Changes to a minibinder against a DinB family protein

The target is a DinB family protein from Chloroflexota.

Target sequence: MEAKELLRDQFKTMHQFMDMTIADCPPEVLEKKEDGWTINKVGSVYAHTVLSEDMMLSGMVDGREPVLKSDGWAEKLGVDAASARQDETLAGLTIDLEAFREYAKAVAAATDDFLANATDEELNKEVDSPMGKQPFITFFANIGITHVAGHWGEIAALKGVQGLKGLPF

Starting binder: MSRFDKIIEKYKDDEKLKKKLEEYKENYEKEKKDQPNPEFFTEFSENGMEAAAKRYKKFPEKSEYIFNIFFGF

The two are predicted to dock like this:
């Protein structure tokens, strides 16, 4: 199995599990925030995760624009590129879950389209990153997959604390 | 002189970039005090600032994205 095909499978799996985990969250679960928490509410973590993937792909891949800037997504979701950052604005954001899930599907499709068409040269090109210099495919795995998987775990745990089954299995 | 200050000095002639790097450093200082592994966070942030600056020089039109994706998750 080629490295990019393994990564495509990993992204598809994580996108599927994230969507299955978020899909049954009622508004009170999405919005729950307790005094003293250092973690954002479920809805804000989900929004951050999807927006961050969109911004990472478009920011690091030459010639790609964010999905957010297409099909009126920014207006439909009430967000912009700055909304990806976990700050006070995002912490207070109430999302339209069904709209965000559809946006997430478009972002997932864009990620897979990039990987399906990426050349070995593009994937092996060395890039600077917060993790140091590394091949682009390594950066994309480390920041892309690990980031989604981490926030998926956070969301699943926050669901569980609220009495819902967090993991889709 | 910190590594953050050396990076800011390196790009001081680009006023927009300099301002973005100063904002990055301010955000780092705010986040560092709550980090469970401050040494890792410092190195991660130093590398992220430099990576963001280099990417900005290549694609300044993407400045809105670049600094958000390289600053903490």

All structures and binding outcomes here are computed predictions, not measurements.

Trial 1. Ile66→Leu + Asn68→Phe + Gly72→Asn is predicted to bind more tightly than the starting binder. In the binder's fourth helix, Leu66 reaches the target's Gly59 and Met60, where isoleucine made no lasting contact. Phe68 rests against the target's Arg85, which asparagine only grazed, and Asn72 brushes the target's His48. Binder Lys62 and Ser63 gain hydrogen bonds to the target backbone, while Asn27 and Arg55 each lose a hydrogen bond. Added nonpolar contact plausibly helps, though no single change can be credited. All three carry forward as the parent sequence.

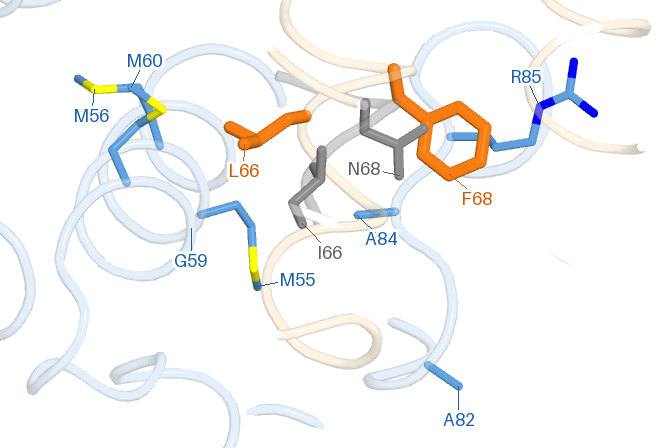
Asn68→Phe and Ile66→Leu near the target's Gly59, Met60 and Arg85, with old side chains gray, new ones orange and target residues blue. These views use one predicted model apiece and draw its polar contacts as dashes; the text counts only contacts that most of the models share.

Trial 2. Ala51→Asn + Arg55→Val + Leu66→Met ranks far worse than the parent sequence. No reliable bound arrangement emerges, so only the old contacts offer clues. In the third helix, Ala51 sat against the target's Asp128 and Ser129, where asparagine may be too large. Arg55 formed a salt bridge with the target's Asp62, which valine cannot do. Met66 might also fit the target's Gly59 and Met60 less well. The parent stays.

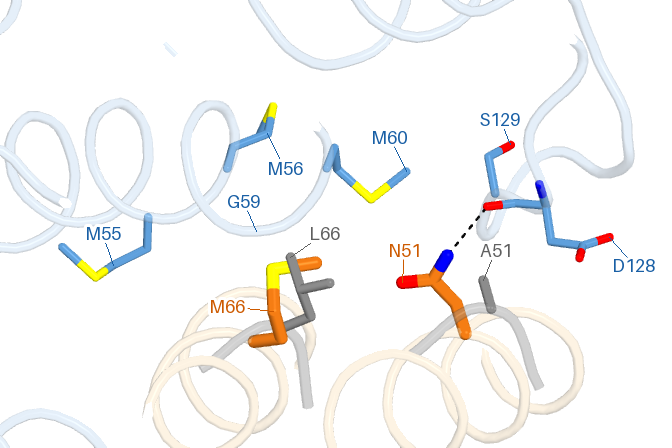
Leu66→Met and Ala51→Asn with the target's Gly59, Met60, Asp128 and Ser129.

Trial 3. With Glu26→Lys + Glu43→Lys + Lys62→Arg, the binder is predicted to bind more weakly. Position 26 stays off the target, and either residue at 43 only skims the target's Pro130. Lys62, in the fourth helix, donated hydrogen bonds to the backbone of the target's Ser58, Val61, Asp62 and Arg64. Arginine keeps only the Val61 bond and pairs with the target's Glu65, apparently a poor exchange. The changes are dropped.

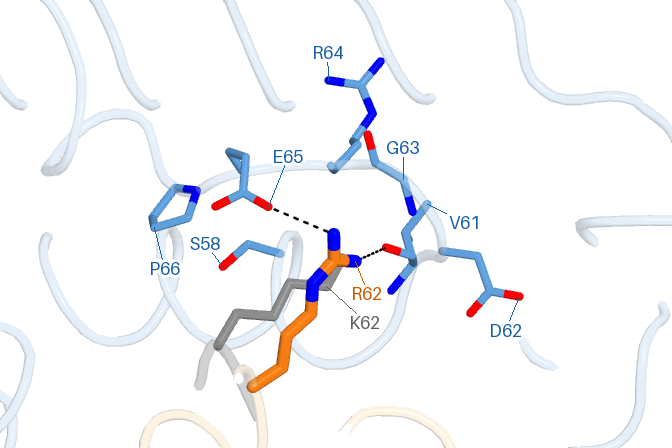
Lys62→Arg beside the target's Ser58, Val61, Asp62, Arg64 and Glu65.

Trial 4. Glu43→Lys + Lys62→Arg also ranks worse, so the change at 26 is not needed for a loss. Arg62 again pairs with the target's Glu65, bonding to the backbone of Asp62 and Arg64 but leaving Ser58 and Val61. Lysine's compact ammonium tip may suit this cluster of carbonyl oxygens better than a broad, flat guanidinium group, although the charge reversal at 43 could contribute. The parent is kept.

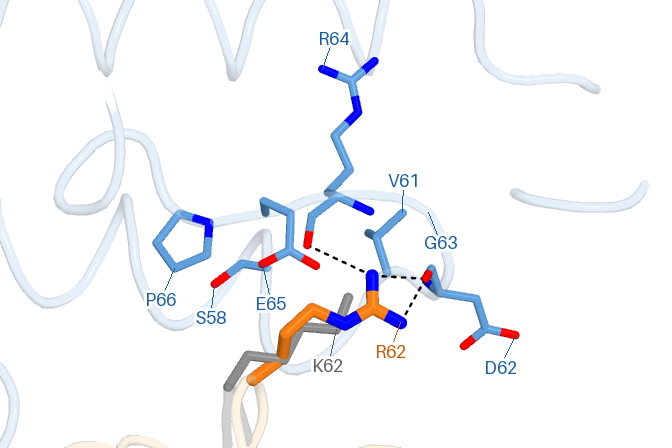
Lys62→Arg and the target's stretch from Ser58 to Pro66.

Trial 5. Lys54→Leu + Leu66→Asn is predicted to bind much more weakly. Leu54, in the third helix, still touches the target's Asp128 but forfeits the salt bridge, and relief from the like charge of the target's Lys133 does not appear to compensate. Polar Asn66 only grazes the target's Met55 and Gly59, giving up Met60. The backbone bonds that binder Lys62 and Ser63 gained in trial 1 also vanish. Either change could be costly, and neither is retained.

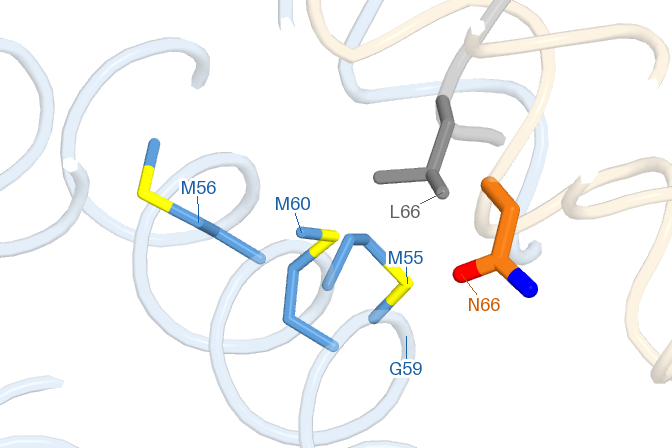
Leu66→Asn facing the target's Met55, Met56, Gly59 and Met60.

Trial 6. Phe44→Leu + Arg55→Asn + Lys62→Glu ranks far below the parent sequence. Leu44 keeps the target's Pro130 but loses Met131. Asn55 still meets the target's Met60, without arginine's salt bridge to Asp62 or backbone bond to Gly59. Glu62 finds a salt bridge with the target's Lys69, but a carboxylate cannot donate hydrogen bonds to the carbonyls that lysine held. These losses probably add up, and the parent stands.

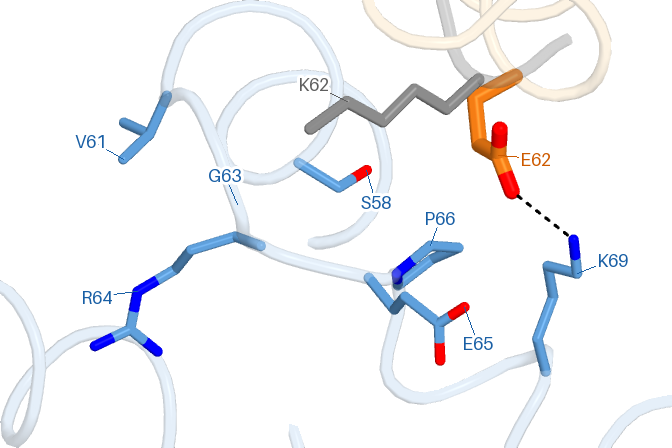
Lys62→Glu with the target's Ser58, Val61, Arg64, Pro66 and Lys69.

Trial 7. Glu23→Trp + Tyr65→Trp ranks better. Trp65, in the fourth helix, lies against the target's Met55 and Ala81 as tyrosine did, without tyrosine's hydrogen bond to the Ala81 backbone. Position 23, in the second helix, has no persistent target contact before or after. A larger ring might cover the nonpolar patch more fully, or Trp23 might act through the binder's fold, but the contacts do not explain the gain. Both changes enter the parent sequence.

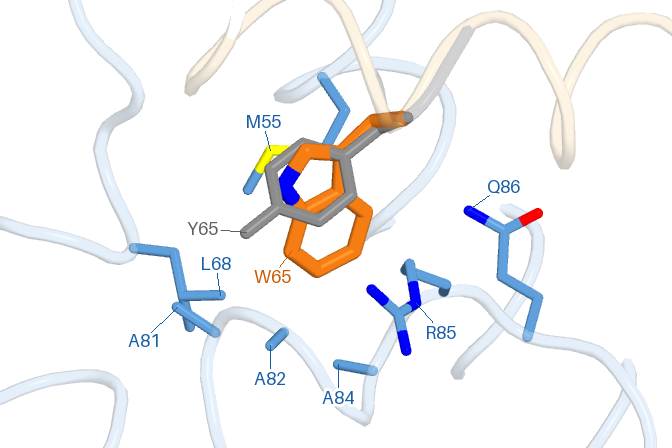
Tyr65→Trp among the target's Met55, Leu68, Ala81 and Ala82.

Trial 8. Lys62→Arg + Trp65→Tyr + Ile69→Val is predicted to bind more weakly than the new parent. Arg62 trades backbone bonds to the target's Ser58 and Asp62 for a salt bridge with Glu65. Tyr65 adds bonds to the backbone of the target's Ala81 and Ala82. In the same helix, the shorter Val69 keeps the target's Ser52 but lets go of Met55 and Met56. The new polar contacts seem not to repay the losses, and the set is discarded.

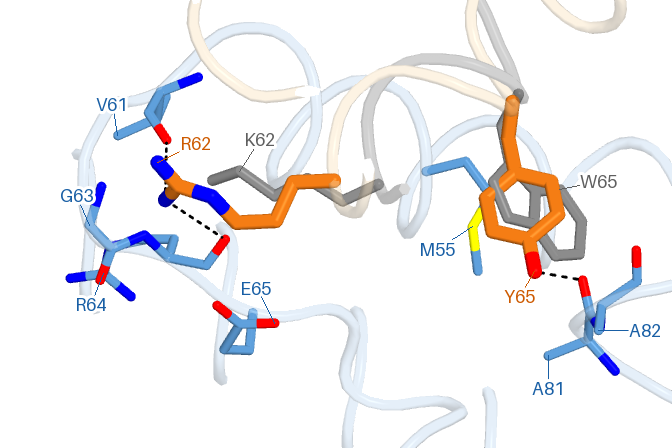
Lys62→Arg and Trp65→Tyr near the target's Met55, Val61, Arg64, Glu65 and Ala81.

Trial 9. For Gln35→Ala + Lys62→Arg + Trp65→Tyr, the ranking is worse. Loop position 35 stays clear of the target, and Tyr65 preserves the contacts with the target's Met55 and Ala81. Arg62 holds much of the target backbone and reaches Glu65, yet loses Ser58. With Ile69 intact here, suspicion falls on the arginine. The parent is unchanged.

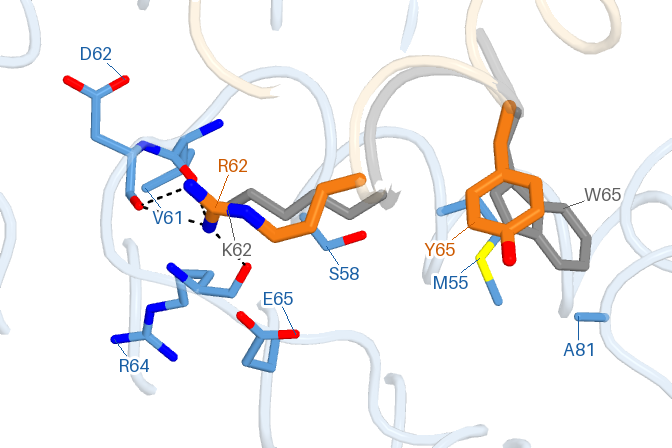
Lys62→Arg and Trp65→Tyr with the target's Met55, Ser58, Asp62, Glu65 and Ala81.

Trial 10. Lys58→Gly + Ser63→Tyr + Ile69→Asn is predicted to bind far more weakly. Gly58 gives up a salt bridge to the target's Asp62 and may loosen the third helix. Tyr63 keeps the backbone bond to the target's Gly59 while adding bulk against it. Asn69 leaves the target's Ser52, Met55 and Met56 for glancing contacts around His48 and Arg85, as might be expected of an amide on a largely nonpolar patch. The binder shifts on the target, which obscures individual effects. Nothing carries forward.

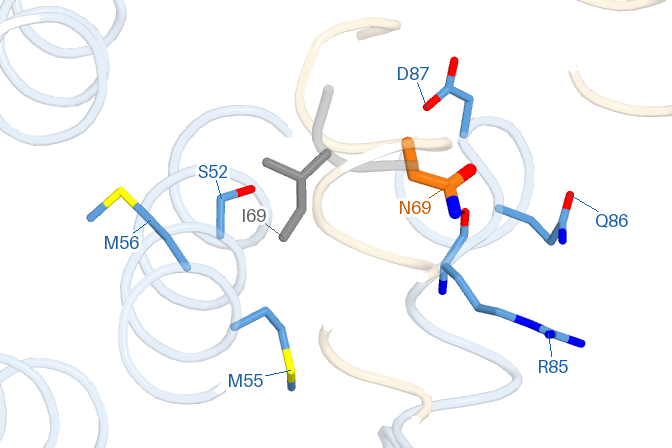
Ile69→Asn with the target's Ser52, Met55, Met56, Arg85, Gln86 and Asp87.

Trial 11. Arg55→Met + Trp65→Tyr ranks far worse. The binder's new methionine still touches the target's Met60 but offers neither a charge for Asp62 nor a hydrogen bond for the Gly59 backbone. Tyr65 keeps the target's Met55 and exchanges Ala81 for Pro66. Binder Lys62 and Ser63 also lose backbone bonds, suggesting that Arg55 helps seat its neighbours. The parent remains.

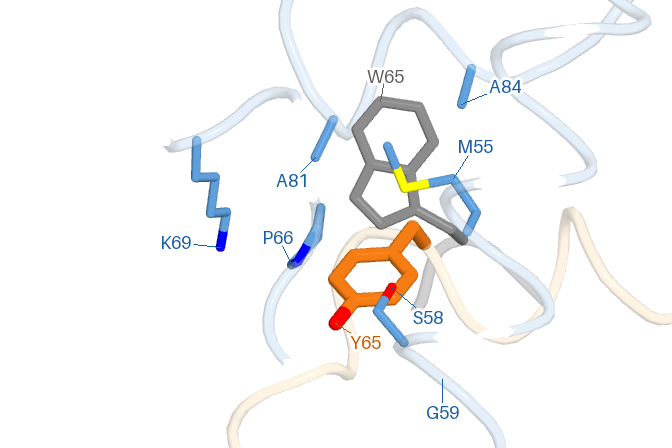
Trp65→Tyr near the target's Met55, Pro66 and Ala81.

Trial 12. Glu43→Lys + Lys62→Arg, now on the parent containing Trp23 and Trp65, is again predicted to bind more weakly. Lys43 stays marginal to the target's Pro130. Arg62 lies along the target's loop and pairs with Glu65, but it loses Ser58, and binder Ser63 loses its bond to the target's Gly59. Broader side-chain contact appears not to replace these backbone bonds, and the pair is set aside.

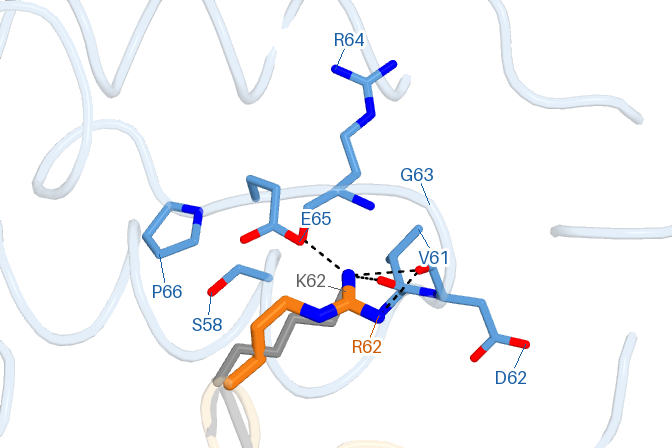
Lys62→Arg alongside the target's Ser58, Val61, Asp62, Arg64, Glu65 and Pro66.

Trial 13. Ser63→Lys + Phe68→Ile + Ile69→Val gives a much worse ranking. Lys63 lacks serine's bond to the target's Gly59. Ile68 settles against the target's Arg85 and Gln86, which Phe68 only brushes in this parent, while Val69 keeps the target's Met55 and Met56 but loses Ser52. The binder moves, and its Lys62 loses part of its hold. A long, charged residue may fit poorly at 63, though that is not tested alone. The parent is retained.

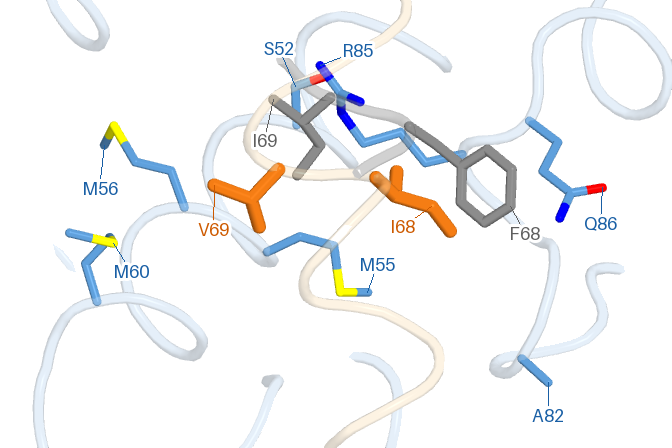
Phe68→Ile and Ile69→Val with the target's Ser52, Met55, Met56, Arg85 and Gln86.

Trial 14. Trp65→Tyr + Ile69→Val ranks about the same as the parent sequence, which stays. Tyr65 covers the target's Met55, Ala81 and Ala82, while Val69 touches only Ser52. Binder Lys62 loses some packing but keeps its backbone bonds. Trial 8 differs only by Lys62→Arg, which points to arginine as the cause of that loss. Tryptophan at 65 also seems dispensable, at least alongside Val69.

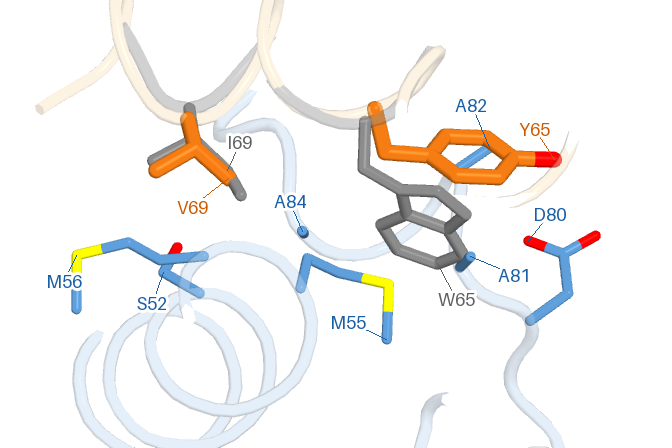
Trp65→Tyr and Ile69→Val near the target's Ser52, Met55, Met56, Ala81 and Ala82.

Trial 15. Weaker binding is predicted for Arg55→Met + Ile69→Val. Methionine again keeps only the target's Met60, and binder Lys58 also loses its salt bridge to the target's Asp62. Val69 withdraws from the target's Met55 and Met56. Since valine was tolerated in trial 14, the missing arginine is the likelier cause. Neither change is kept.

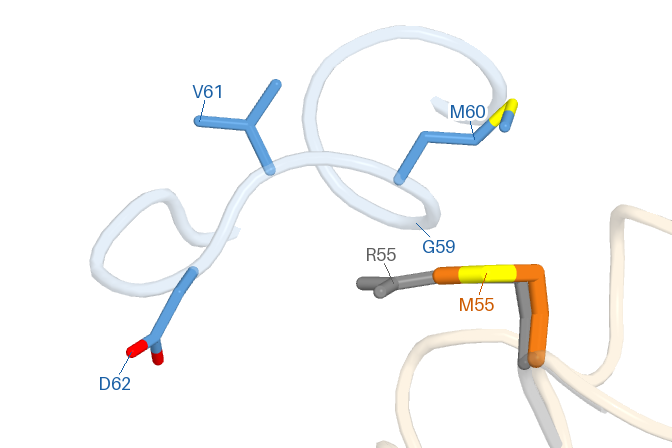
Arg55→Met beside the target's Gly59, Met60, Val61 and Asp62.

Trial 16. Arg55→Met + Lys62→Arg ranks worse. Arg62 now forms salt bridges with the target's Asp62 and Glu65, but retains only Arg64 among its backbone partners. Binder positions 55 and 58 lose their pairing with the target's Asp62, and Trp65 gains a backbone bond to the target's Ser83. Supplying the positive charge from another position does not seem to restore the network, so the parent holds.

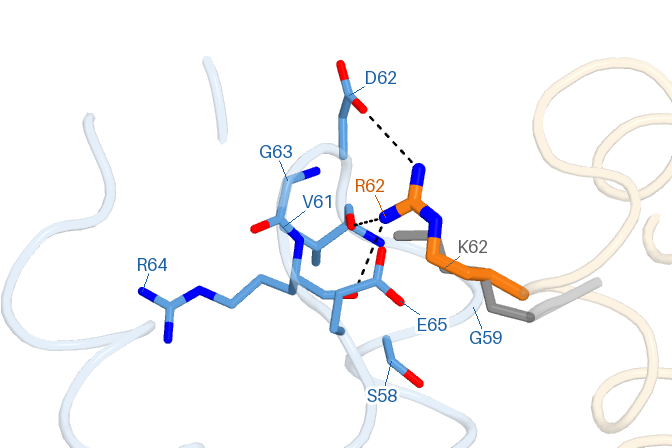
Lys62→Arg with the target's Ser58, Asp62, Arg64 and Glu65.

Trial 17. Trp23→Asp + Arg55→Met is predicted to bind much more weakly. Methionine once more loses the polar links to the target's Gly59 and Asp62, the binder shifts, and its Lys62 loses contacts. Neither residue at 23 engages the target, so any effect there is presumably indirect. Trial 11 fell far with Trp23 present, so the size of this loss cannot be assigned to Asp23. Both changes are dropped.

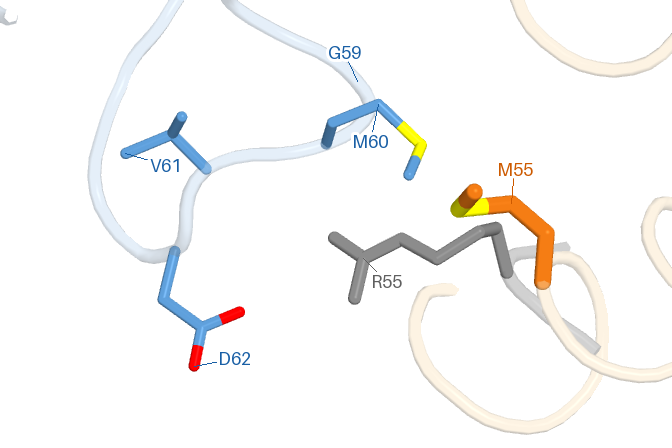
Arg55→Met and the target's residues Gly59 to Asp62.

The best design is the parent sequence from trial 7, carrying Glu23→Trp + Tyr65→Trp + Ile66→Leu + Asn68→Phe + Gly72→Asn. It ranks better than the starting binder, and its interface is predicted with confidence.

Final binder: MSRFDKIIEKYKDDEKLKKKLEWYKENYEKEKKDQPNPEFFTEFSENGMEAAAKRYKKFPEKSEWLFFIFFNF

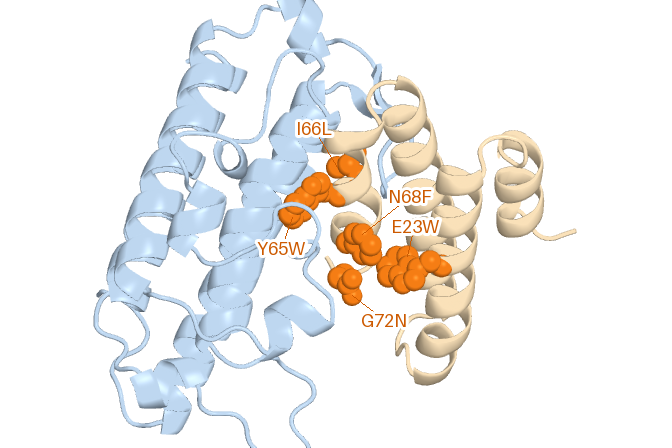
The final complex, with the target pale blue, the binder pale orange and side chains that differ from the start as orange spheres.

The predictions favor a binder that grips the target's Ser58 to Arg64 stretch with positive side chains and hydrogen bond donors. Lys62 caps its backbone carbonyls, Arg55 links Gly59 to Asp62, Lys58 also pairs with Asp62, and a small Ser63 bonds to Gly59. Beside this, they favor nonpolar residues: Leu66 on the target's Gly59 and Met60, Ile69 on Ser52, Met55 and Met56, and an aromatic ring at 65 on Met55 and Ala81. Tyr65 with Val69 does about as well.

Elsewhere, the modelled interface sets binder Phe44, Asn47 and Phe70 against the target's Pro130, a small Ala51 and a positive Lys54 at its Asp128, and Phe73 against its Ile143 and His147. Binder Glu61 pairs with the target's Lys69. These positions are tested little or not at all.

Because changes came in groups, most cautions are inferences. The predictions argue most consistently against replacing Lys62, even with arginine, and against any of the uncharged residues tried at 55. They also disfavor, less conclusively, asparagine at 66 or 69 and bulky residues at 63. A new salt bridge at the edge of the site does not appear to be worth the backbone hydrogen bonds it displaces.